# Tuning a nanobody against a prophage protein

The target is a prophage protein: MSPEEEKVLHQRLIQLGDMMGDGLHYERDGQWITREYKATLRALGLLKAPKRKHNPTKTLAVDERMAQRVKDVACTQCAGKLKQVRSGSLKAQCTRCKTKFTLLKTIK

The starting nanobody, numbered sequentially rather than by an antibody scheme: QLQLVESGGGLVQPGGSLRLSCEASGFVDYFLLDYWYRQAPGKQRELVAFISNDGKTYYADSVKGRFTISRDNAKNTVYLQMNSLRPEDTAIYYCAKMVEDYGRYDKYWGKGTPVTVSS

All structures and outcomes here are computed predictions, and none has been measured in an experiment.

## CDR2 and CDR3 against the target's helical region

Would K56→F disrupt binding to the target?

Result: Yes, predicted binding falls far below that of the starting design, our first baseline. The binder's K56, in CDR2, hydrogen-bonds to the backbone of target G45 and rests against L46. Phenylalanine cannot donate that bond, which may contribute, but the variant has no reliable pose to inspect.

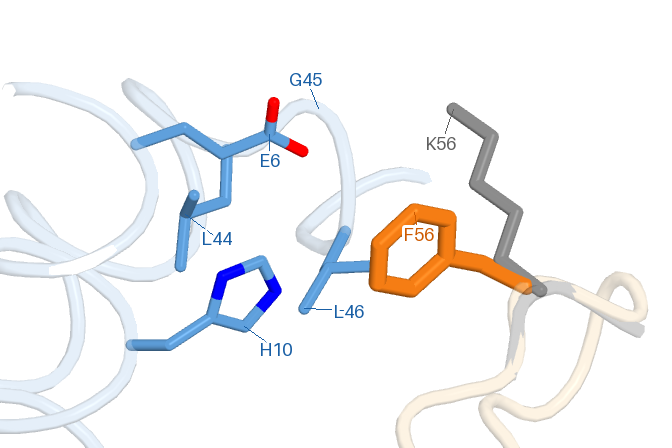
K56→F overlaid on the baseline pose, with the old side chain gray, the new one orange, and target E6, H10, L44, G45 and L46 blue. These views use one predicted model apiece and draw its polar contacts as dashes; the text counts only contacts that most of the models share.

Does Y105→G make this nanobody a weaker binder?

Result: Yes, it is predicted to be weaker. Y105 in CDR3 lies against target M20, T34 and Y37 and makes backbone hydrogen bonds with H25 and Y26. With glycine, the binder docks differently and this position only grazes target A43, suggesting that the ring anchors the loop.

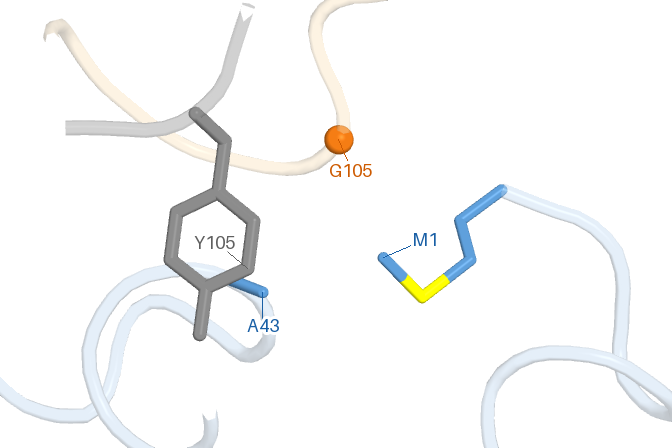
Y105→G with the baseline overlaid on the new pose, near target M1 and A43.

## CDR1 and its target neighbors

At best estimate, does L32→I strengthen, weaken or preserve binding?

Result: It strengthens predicted binding, and this variant becomes the baseline. Both side chains sit against target L41, so the contact stays hydrophobic. Elsewhere, binder Y102 gains a contact with target R52. Isoleucine's different branching may subtly reposition the loops, though its own contacts don't explain the gain.

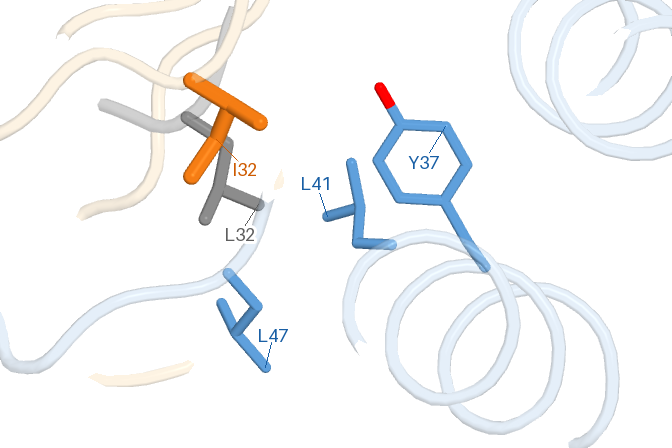
L32→I beside target Y37, L41 and L47.

Suppose we swap in D29→S. Would that be an upgrade?

Result: Yes, a predicted upgrade, which joins I32 in the baseline. Serine keeps the main-chain hydrogen bond to the backbone of target K53, while binder E100 gains a backbone hydrogen bond with target R52. A small, neutral residue may let this target loop settle more comfortably against the binder.

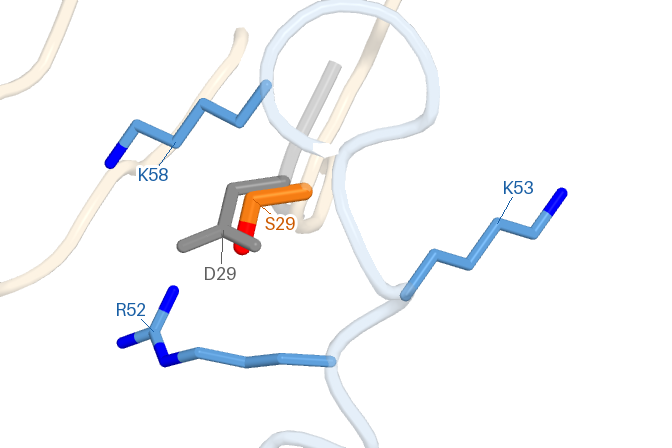
D29→S beside target R52, K53 and K58.

## Along the target loop from G45 to N55

Would E100→R disrupt binding?

Result: Yes, severely, according to the prediction. The binder's E100 has both a salt bridge and a backbone hydrogen bond with target R52. Arginine finds no lasting partner, and binder F27 loses contact with target K53, H54 and P56. The reversed charge probably repels this basic loop.

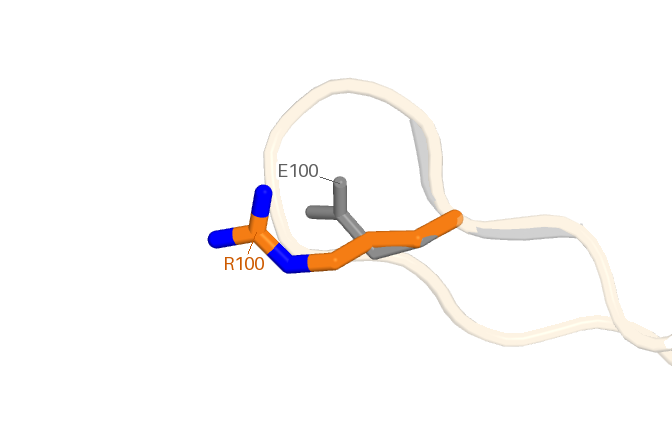
E100→R with the baseline overlaid on the new pose and no target residue close enough to draw.

Does K56→L weaken the nanobody's hold?

Result: Yes, modelled binding is weaker. Leucine still leans on target L46 but gives up the hydrogen bond to G45, and binder D106 stops packing against target Y26. Although lysine sits near the like charge of target K48, both hydrophobic replacements fare worse, suggesting that its hydrogen bond is worth that cost.

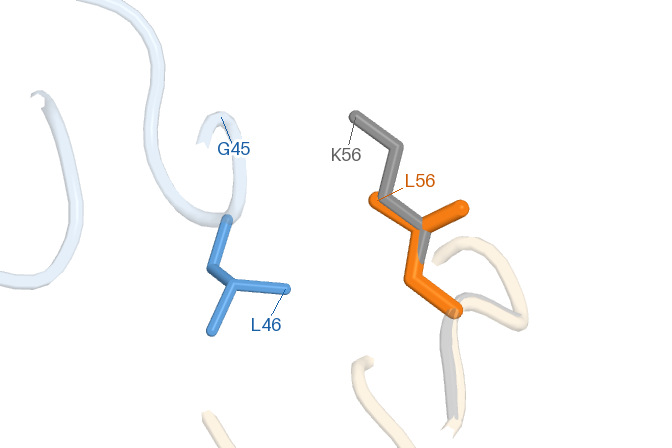
K56→L with the baseline overlaid on the new pose, near target G45 and L46.

Is S52→L expected to strengthen, weaken or preserve binding?

Result: It weakens binding greatly, by this prediction. The binder's S52 only brushes target L46, whereas leucine packs against it. The pose shifts, bringing binder F50 onto target I14 and binder D54 onto L46, but pulling binder F27 off target K53, N55 and P56. The extra bulk seems to buy local contact at CDR1's expense.

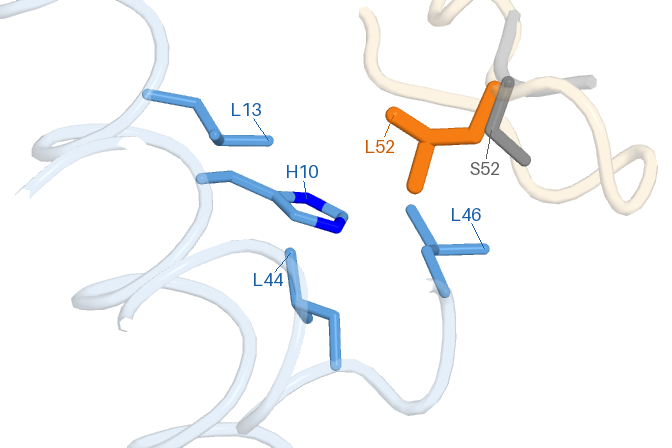
S52→L with the baseline overlaid on the new pose, near target H10, L13, L44 and L46.

Suppose Y30→E goes in. Is that an upgrade?

Result: No, it is a large predicted downgrade. The binder's Y30 rests on target P50, a favorable kind of ring-to-ring pairing. Glutamate only skims target N55 and K58 in a shifted pose, and binder F27 loses target K53, H54 and N55. Even beside a basic loop, negative charge appears to be no substitute for the ring.

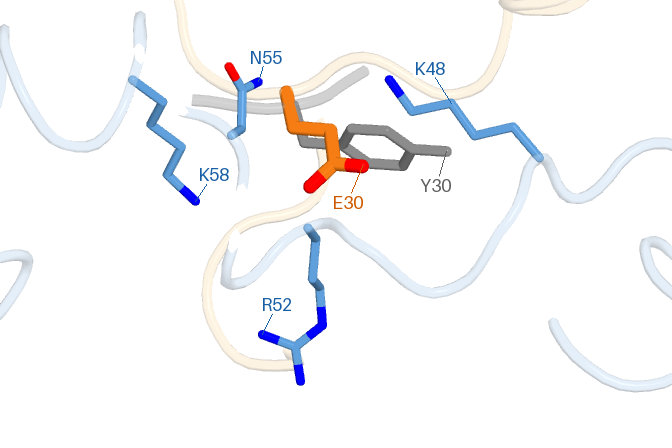
Y30→E with the baseline overlaid on the new pose, near target K48, R52, N55 and K58.

## The patch at target M20 and Y37

Would M98→F disrupt binding?

Result: Yes, computed binding suffers badly. M98 in CDR3 nestles against target M20 and Y37, while the phenylalanine variant cannot be placed with confidence. Both residues are hydrophobic, so shape is the likely problem: a rigid ring may not fit where a flexible chain does.

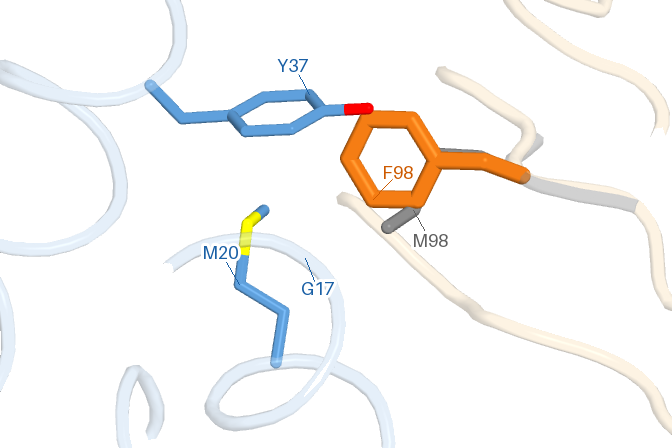
M98→F overlaid on the baseline pose, near target G17, M20 and Y37.

## CDR1 and CDR3 around target R52 to P56

Does S29→Q make a weaker binder?

Result: Yes, weaker in the prediction. Glutamine lies against target R52 but loses serine's main-chain bond to K53, and the backbone bond between binder E100 and R52 disappears too. Serine outperforms both aspartate and glutamine, suggesting that a small side chain best supports the backbone pairing.

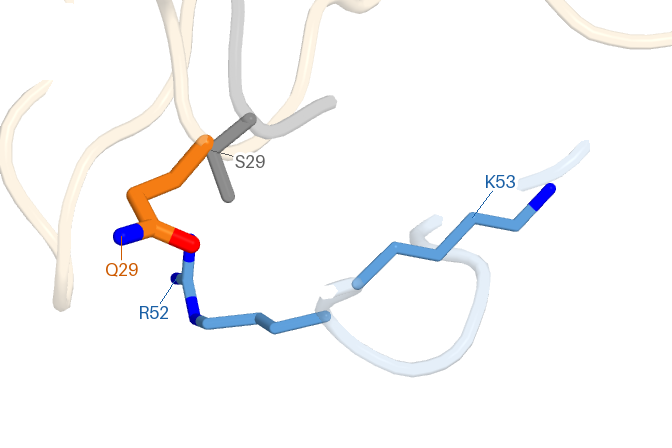
S29→Q beside target R52 and K53.

What is the best estimate for Y102→H: stronger, weaker or unchanged binding?

Result: Much weaker, as modelled. The binder's Y102 lies against target R52, but histidine holds no stable contact, and binder F27 parts from target K53, N55 and P56. Tyrosine's larger, electron-rich ring is plausibly the better partner for arginine.

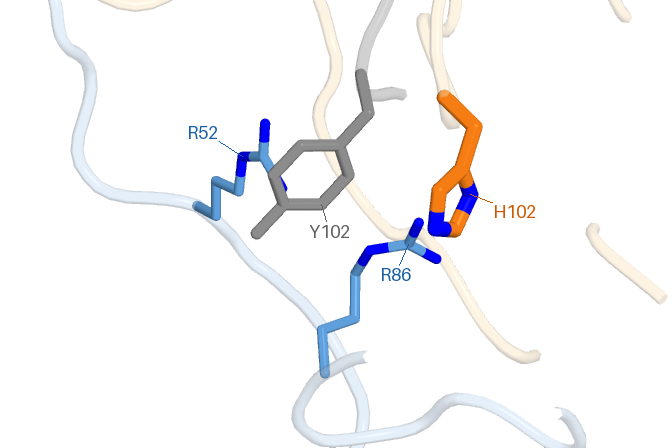
Y102→H beside target R52 and R86.

Would swapping in F27→S be an upgrade?

Result: No, predicted binding drops sharply. The binder's F27 spans target K53, H54, N55 and P56, while serine has no consistent partner. Binder S29 and E100 also lose their backbone bonds to this stretch. Binder D54 gains packing against target K48, and binder K56 moves clear of that like charge, but neither compensates. The ring seems to hold the loop in place for its neighbors.

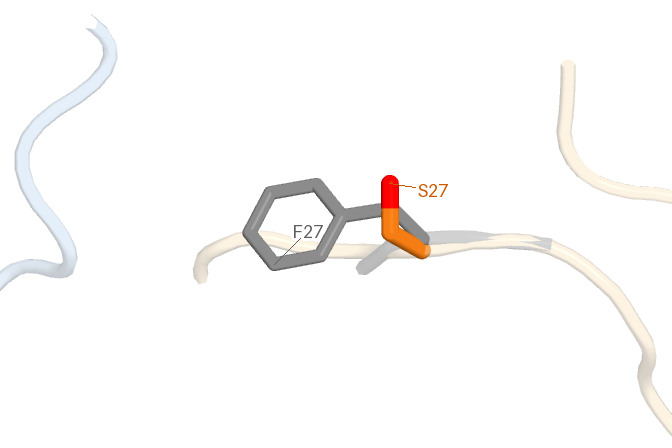
F27→S with the baseline overlaid on the new pose and no target residue close enough to draw.

Would Y102→E disrupt binding?

Result: Yes, a major disruption is predicted. Glutamate could in principle form a salt bridge with tyrosine's partner, target R52, yet it ends up against target V85. Binder F27 also loses target H54, N55 and P56. As with histidine, the loss points to a need for tyrosine's broad ring.

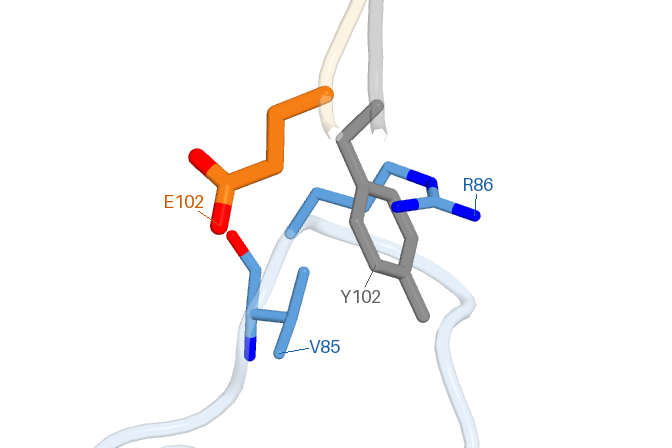
Y102→E with the baseline overlaid on the new pose, near target V85 and R86.

## The target's first helix

Does Y58→I make the nanobody a weaker binder?

Result: Yes, it is predicted to be far weaker. Y58 in CDR2 covers target H10 and I14, one helical turn apart. The isoleucine variant yields no trustworthy pose, so the cause is uncertain, but a shorter, branched side chain may be unable to bridge them.

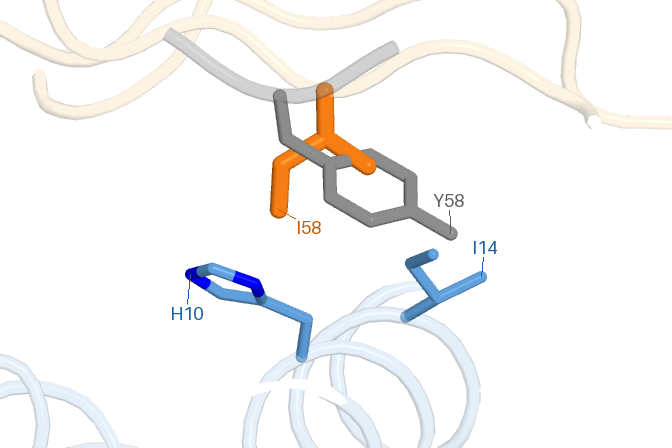
Y58→I beside target H10 and I14.

## CDR3 beside target R52

Should we expect D101→N to strengthen, weaken or preserve binding?

Result: It weakens computed binding. The binder's D101 makes only glancing contact with target R52, and asparagine keeps no steady contact at all. Binder E100 loses its backbone bond to R52, and binder Y102 its packing there. Since the shape hardly changes, the negative charge probably helps keep R52 in position.

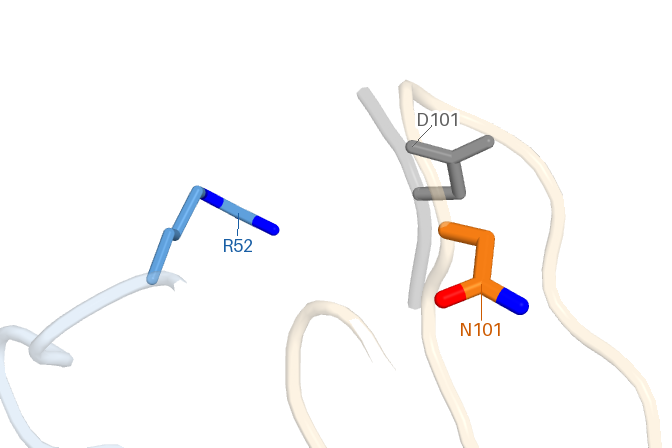
D101→N beside target R52.

Suppose the mutation is D101→K. Would that be an upgrade?

Result: No, a steep downgrade is predicted. Lysine gives up aspartate's light touch on target R52, and binder F27 comes away from target K53, H54 and N55. Reversing the charge costs more than removing it, consistent with repulsion from the basic loop.

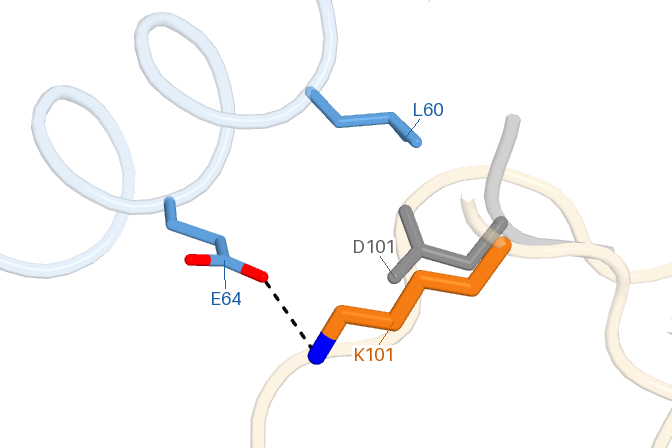
D101→K with the baseline overlaid on the new pose, near target L60 and E64.

## The whole interface

The best design carries L32→I + D29→S. It is predicted to bind far better than the starting nanobody, with moderate confidence in the modelled interface.

Its sequence: QLQLVESGGGLVQPGGSLRLSCEASGFVSYFILDYWYRQAPGKQRELVAFISNDGKTYYADSVKGRFTISRDNAKNTVYLQMNSLRPEDTAIYYCAKMVEDYGRYDKYWGKGTPVTVSS

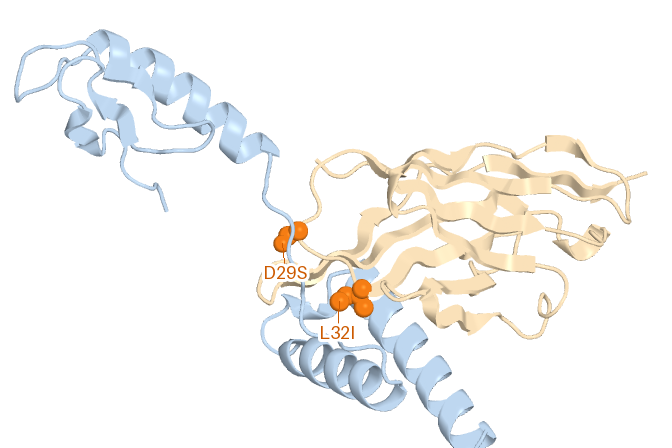
The final complex, with the target pale blue, the binder pale orange, and the side chains of L32→I + D29→S as orange spheres.

On the target's helices, the predictions favor well-fitted hydrophobic and aromatic side chains: binder Y58 across target H10 and I14, flexible M98 and aromatic Y105 against target M20 and Y37, and I32 on target L41. Beside target G45 and L46, they favor a small residue at binder position 52 and a hydrogen-bonding lysine at 56.

Along the target's basic stretch from P50 to P56, they favor the binder's rings at F27, Y30 and Y102, a small serine at 29, and negative charge at 100 and 101. They argue against positive charge facing target R52, trading those rings for polar side chains, and adding bulk at binder positions 52 or 98. Many of the poorest variants loosen the contacts of binder F27 through a mutation elsewhere, so each change is best judged across the whole interface.